A nanobody against a bacterial DUF2283 domain-containing protein

The nanobody covers a surface with three parts: the target's N-terminal strand, a largely hydrophobic helix face near its C-terminus, and the acidic tail that follows. All complexes here are modeled, and the binding outcomes are predictions drawn from them, not measurements.

The target sequence is: MTVFIYDPQRIRIASDGLSPRAVGTAEVHVGQAGGHSVAVTQREGVGYALATDLDPEASAQLAAFTVDDE

The starting nanobody is: QVQLQESGGGLVQAGGSLRLSCTASGRTSSIKKLGWFRQAPGKDREFVAAIRWSGGRTDNAGSVKGRFTISRDNAKNTVYLQMNSLKPEDTAVYYCAALALPPDNPYVRIVYWGQGTQVTVSS

The predicted pose of the binder on its target:
Amino acid sequence: MTVFIYDPQRIRIASDGLSPRAVGTAEVHVGQAGGHSVAVTQREGVGYALATDLDPEASAQLAAFTVDDE
Amino acid sequence: QVQLQESGGGLVQAGGSLRLSCTASGRTSSIKKLGWFRQAPGKDREFVAAIRWSGGRTDNAGSVKGRFTISRDNAKNTVYLQMNSLKPEDTAVYYCAALALPPDNPYVRIVYWGQGTQVTVSS
């Protein structure tokens, strides 16, 4: 599964049809596109986006896991 | 690419303990984080615990805090999930997950999954 890293100051991901979910202290926006769950989140000015075959709650938790916080 | 091999699942009585292992092989130098997810029948897959490859910082889901401990052995490319005070609600397939940074593309991360190992807690 691939996670895309993007600069949210240069790329704005359309949030129509995405719903916020809280994962711990993080906010993850989840929805569906093309038969996949889509999850988008940001941390410290870095954007993370992924598409999964998992349900929306699992996709939100996976998005939070993929955030690089070292 | 990275391969993950889980072990240690099984049947245990409530109040008991199990230790799960996940060994990474392949391009393991790309791993940034390993963790555990679980999925009970008819429920969503949920985060359990994670550990950073460097520094060893850990995170746990609130539902397992104080009962489960994630640890690692970098020499063996292995992470462990020590599960104590097990409850029937902990019954699930436990999946190992690895977050990897491919060296040739700074704009992607890859998540690798293990095959899952069944944990069953009887009352």
């Amino acid at each position: 599964m691939t996670v895309f890293i993007y600069d949210p100051q240069r790329i704005r991901i359309a949030s129509d049809g995405l719903s916020p979910r809280a994962v711990g202290t993080a906010e993850v926006h989840v929805g569906q596109a093309g038969g996949h769950s889509v999850a988008v989140t940001q941390r410290e000015g870095v954007g993370y986006a992924l598409a999964t075959d998992l349900d929306p709650e699992a996709s939100a938790q996976l998005a939070a896991f993929t955030v690089d916080d070292e | 690419q990275v391969q993950l091999q889980e072990s240690g699942g099984g049947l245990v009585q409530a109040g008991g303990s199990l230790r799960l292992s996940c060994t990474a092989s392949g391009r393991t130098s790309s791993i940034k984080k390993l963790g555990w997810f679980r999925q009970a029948p008819g429920k969503d897959r949920e985060f359990v615990a994670a550990i950073r490859w460097s520094g060893g910082r850990t995170d746990n889901a609130g539902s397992v805090k104080g009962r489960f401990t994630i640890s690692r052995d970098n020499a063996k490319n292995t992470v462990y999930l020590q599960m104590n005070s097990l409850k029937p609600e902990d019954t699930a397939v436990y999946y190992c997950a690895a977050l990897a940074l491919p060296p040739d593309n700074p704009y992607v991360r890859i998540v690798y999954w293990g095959q899952g190992t069944q944990v069953t807690v009887s009352s």

Numbering is sequential along each chain, with no antibody scheme. Initially, the binder's CDR3 pairs with target M1, V3 and I5 through backbone hydrogen bonds. Binder F37, A50, A97 and L99 surround target F65 on the helix, while binder K32, R52 and R57 form salt bridges with the tail. Each variant is made from the running best and compared with it.

Together, L99F, P106N and Y107E are predicted to compromise affinity severely. Beforehand, L99 rests against target F65 and T66, P106 grazes target I5, and the Y107 backbone hydrogen-bonds to I5. The variant yields no reliable complex, so its contacts are unknown. Crowding at the helix or a disturbed CDR3 could be responsible, and the starting design stays.

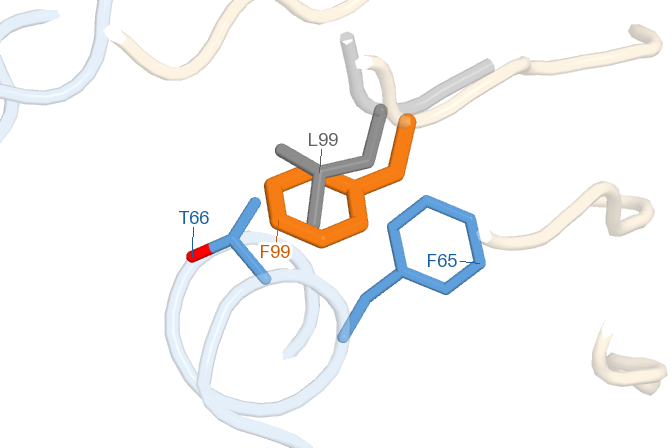
The L99F change beside target F65 and T66, with the old side chain gray, the new one orange and target residues blue. Each close-up shows one of several predicted models, with close polar atoms joined by dashes; the discussion ignores those that don't recur across predictions.

Here is the prediction for G55S: binding is up. Glycine at this CDR2 position makes no lasting contact, whereas serine hydrogen-bonds to target E70. A small hydroxyl group suits an acidic partner, and the added bond probably explains the gain. This variant becomes the running best.

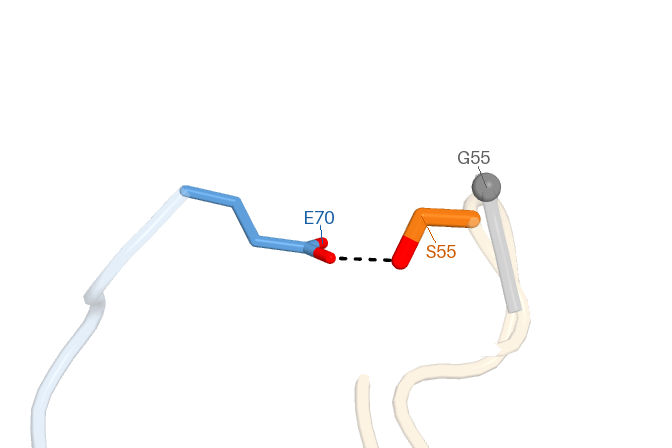
The G55S change beside target E70.

With G35K and S54N, the binder is expected to bind much less strongly. G35 in CDR1 lies just within reach of target F65, and S54 in CDR2 skims target E70. No trustworthy pose emerges. A long, charged lysine may fit poorly beside the aromatic ring, though the two changes cannot be separated. Both are dropped.

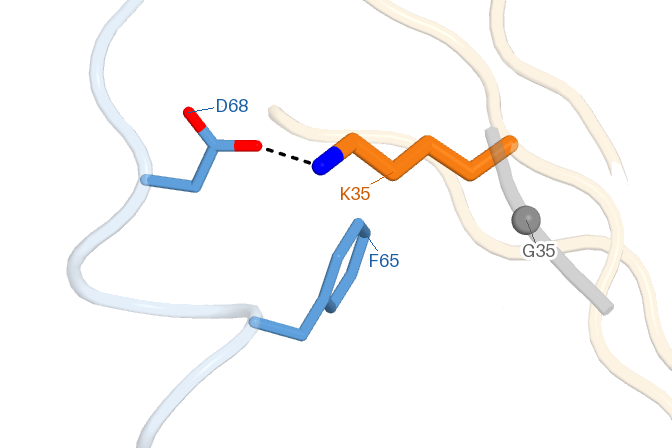
The G35K change with target F65 and D68.

The R52K variant's modeled grip is looser than before. Like arginine, lysine here in CDR2 forms a salt bridge with target D69 and leans on target E70. A like-charge approach between binder D59 and target D69 even disappears, so the contacts do not explain the loss. Arginine's broader hydrogen-bonding group may matter, and it stays.

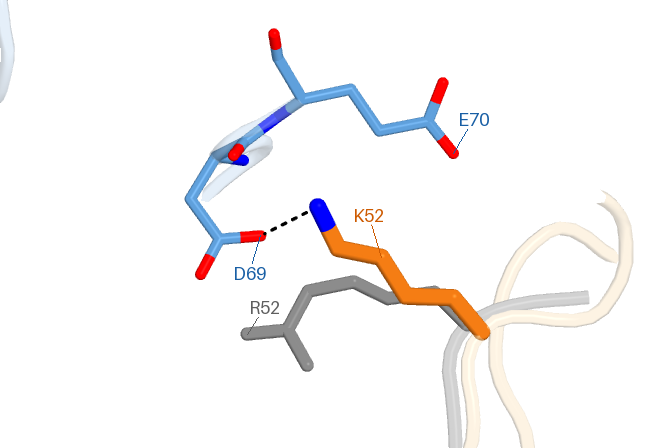
The R52K change with target D69 and E70.

Here's what R52E does in the model: it lowers affinity sharply. The salt bridge to target D69 gives way to two neighboring negative charges, and binder S55 loses its bond to target E70. Binder D59 is no longer close to D69, and binder R109 picks up target Y48, but repulsion at the tail likely outweighs both. The change is discarded.

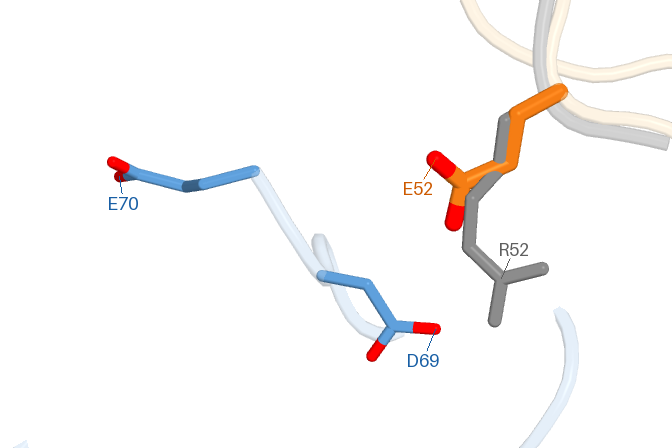
The R52E change with target D69 and E70.

The I110V change is predicted to leave affinity about the same. Both side chains at this CDR3 position only brush target M1, so removing a methyl group probably costs little. The running best keeps isoleucine.

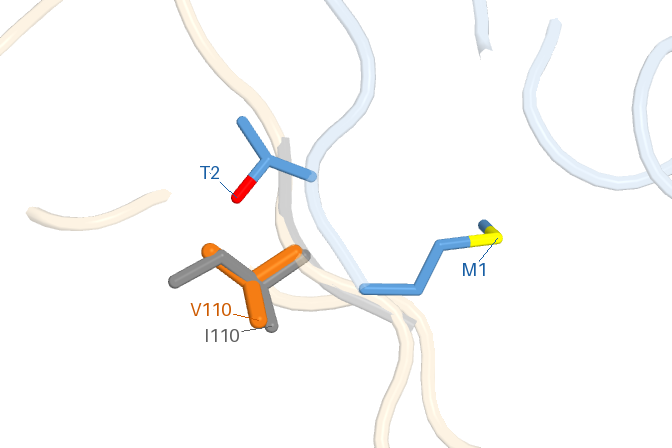
The I110V change near target M1 and T2.

For Y107G with V108G, the computed call is that binding is down. Position 107 loses its backbone hydrogen bond to target I5, and position 108 stops packing against target T2 and F4. Both glycines merely graze I5. Glycine can still make backbone bonds, but its flexibility may loosen the strand pairing. Neither change is kept.

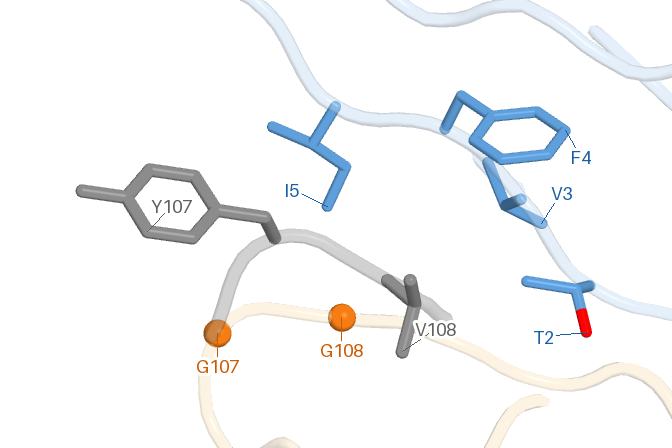
The V108G and Y107G changes along target T2, V3, F4 and I5.

Given Y107H, V108G and V111I, the binder is expected to bind less strongly. The bond from 107 to target I5 and the packing of 108 on target T2 and F4 vanish again. I111 retains valine's contacts with target M1 and L62 and adds target T66, without rescuing the variant. V108G is a suspect shared with the previous variant, although it is never tested alone. The running best stands.

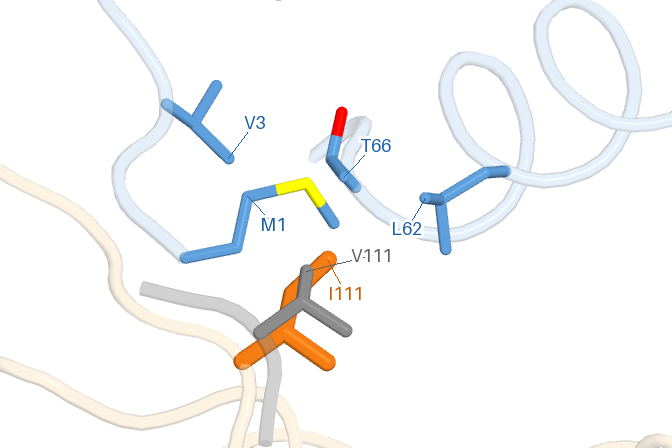
The V111I change among target M1, V3, L62 and T66.

The S29F variant's predicted grip is about as tight as before. Neither serine nor phenylalanine at this CDR1 position makes sustained contact with the target, so the ring apparently has nothing to bind. Serine stays.

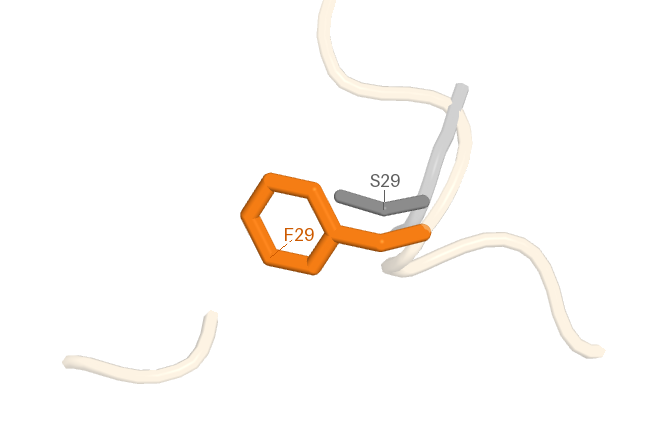
The S29F change, with no target residue close enough to draw.

Combining L34M, R109K and I110V keeps computed affinity roughly unchanged. Positions 34 and 110 remain marginal to target F65 and M1, respectively. K109 preserves arginine's hydrogen bonds to the backbone of target V3 and T66 and its packing on V3 and I5, but loses the salt bridge to target D68. That bridge therefore seems dispensable. These changes are not carried forward.

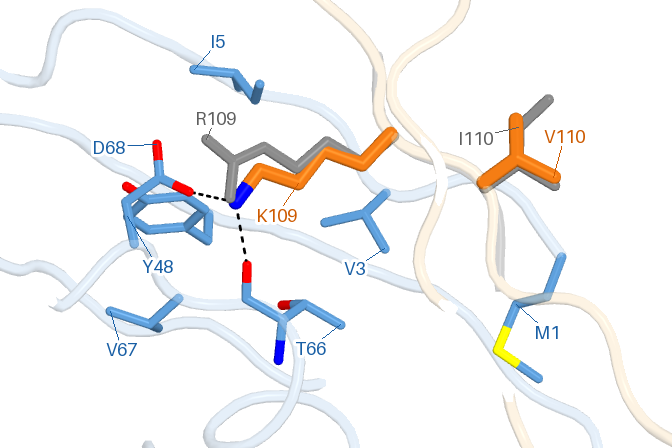
The R109K and I110V changes with target M1, V3, I5, Y48, T66, V67 and D68.

The L99F change alone is predicted to compromise affinity badly. Leucine in CDR3 fits against target F65 and T66, whereas phenylalanine gives no credible complex. The space probably cannot take a rigid, bulky ring, and this change could by itself account for the first variant's result. Leucine is retained.

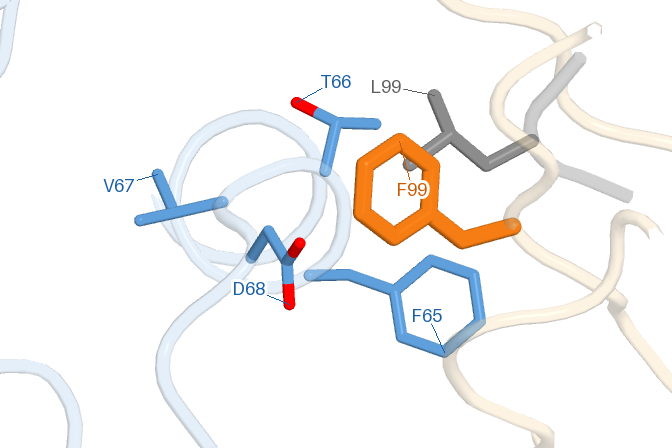
The L99F change with target F65, T66, V67 and D68.

Here is the prediction for G35Q with S55H: binding is far down. The changes replace the glycine next to target F65 and the serine bonded to target E70, and no dependable pose results. A second enlargement of position 35 suggests limited room there, but losing the serine may contribute. Both are set aside.

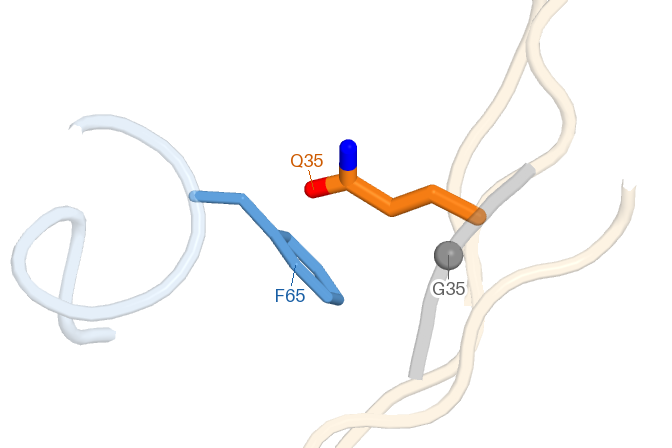
The G35Q change beside target F65.

With S54R and P102D, the binder is expected to bind more strongly. Where serine skims target E70, R54 packs against it and hydrogen-bonds to it through the binder's backbone. Binder K33 also gains a salt bridge to target D69. Position 102 in CDR3 has no steady contact before or after. A better-held tail is the likely explanation, though an indirect effect of D102 is possible. Both changes enter the running best.

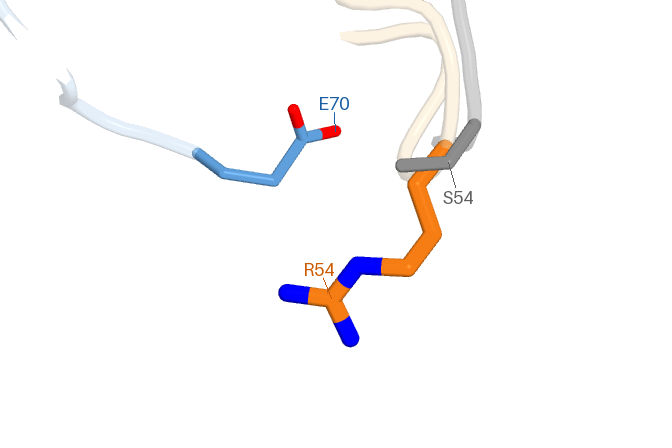
The S54R change beside target E70.

The variant with L34Q, L99V and R109H has a tighter modeled grip than before. Q34 stays peripheral to target F65, and the smaller V99 still packs on target F65 and T66. H109 keeps the backbone bond to target V3 and the packing on target I5, but no longer packs on V3. These contacts do not explain the gain, and no single change can claim it. All three are carried forward.

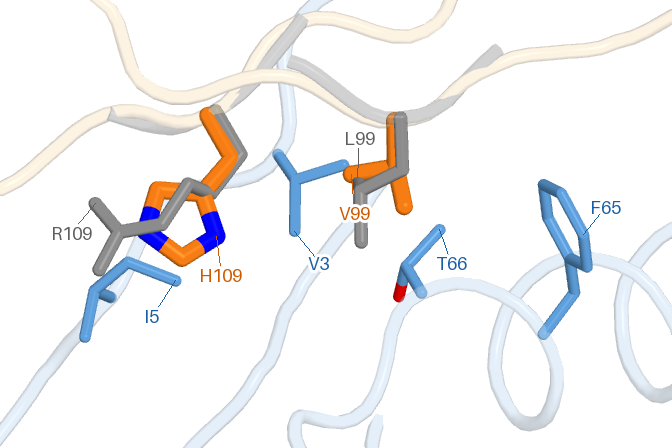
The R109H and L99V changes with target V3, I5, F65 and T66.

Here's what R52N with R57I does in the model: it lowers affinity. N52 still touches target E70 but trades the salt bridge with target D69 for a neutral hydrogen bond. I57 loses arginine's bond to the D69 backbone. Binder S55 gains packing on E70, yet removing two positive charges near an acidic tail plausibly costs more. Both arginines stay.

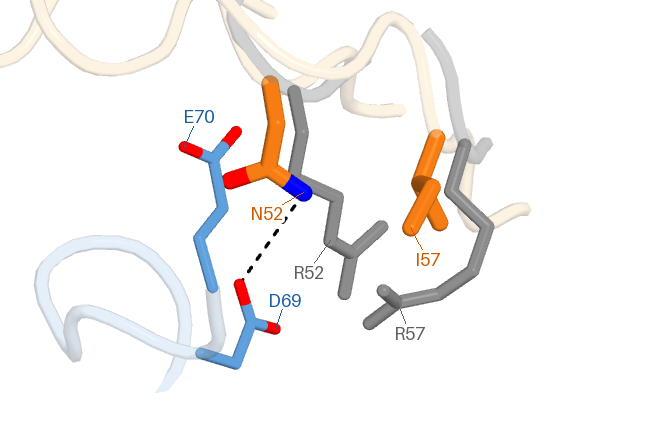
The R52N and R57I changes with target D69 and E70.

Together, G35D, R52E and Y107F are predicted to compromise affinity heavily. They alter the glycine by target F65, the arginine paired with target D69 and the tyrosine whose backbone bonds to target I5. The complex cannot be placed with confidence. R52E is already very costly alone, so this result says little about the other two. None is kept.

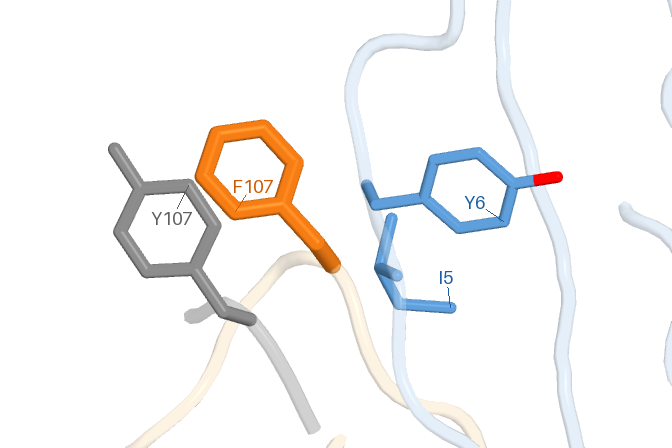
The Y107F change near target I5 and Y6, with the variant laid onto the earlier design's pose.

For A50I, Y107W and H109N, the computed call is that binding is far down. Beforehand, A50 in CDR2 packs on target F65, while Y107 and H109 pair with target I5 and V3. No convincing pose remains. Isoleucine may crowd F65, or the CDR3 changes may upset the pairing. The running best is unchanged.

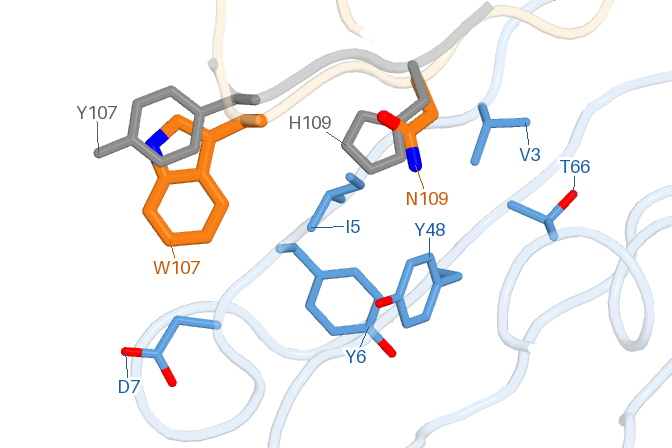
The H109N and Y107W changes with target V3, I5, Y6, D7, Y48 and T66.

The best design overall carries L34Q, S54R, G55S, L99V, P102D and R109H. It has a confidently modeled interface and is predicted to bind far better than the start.

Its sequence is: QVQLQESGGGLVQAGGSLRLSCTASGRTSSIKKQGWFRQAPGKDREFVAAIRWRSGRTDNAGSVKGRFTISRDNAKNTVYLQMNSLKPEDTAVYYCAAVALDPDNPYVHIVYWGQGTQVTVSS

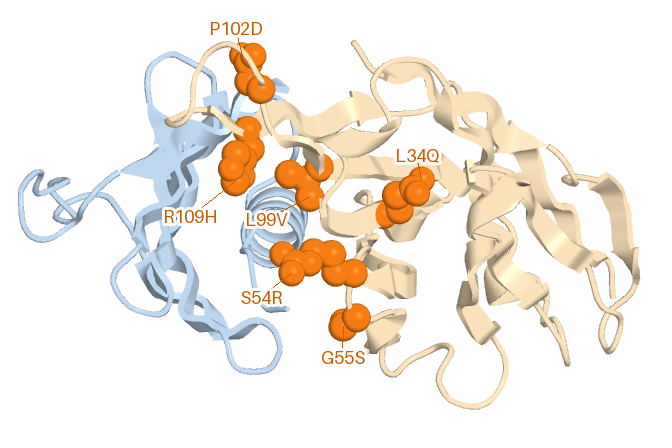
The whole final complex, with the target pale blue, the binder pale orange and side chains that differ from the start as orange spheres.

Along the target's strand, the predictions favor backbone pairing from binder positions 107, 109 and 111, with V108 packing on target T2 and F4. Position 109 accepts arginine, lysine or histidine in the combinations tried, while variants with glycine at 108 fare worse.

On the helix, the predictions favor hydrophobic cover from binder F37, F47 and W113 over target Q61, L62 and F65, with compact residues close around F65. That means leucine or valine at binder position 99, avoiding phenylalanine. Glycine at 35 and alanine at 50 look safest, although their replacements only appear alongside other changes.

At target D68, D69 and E70, the predictions favor positive charges and hydrogen-bond donors: binder K32, K33, R52, R54, S55 and R57. Position 52 does best with arginine, even over lysine, and a negative charge there is the clearest thing to avoid at the tail.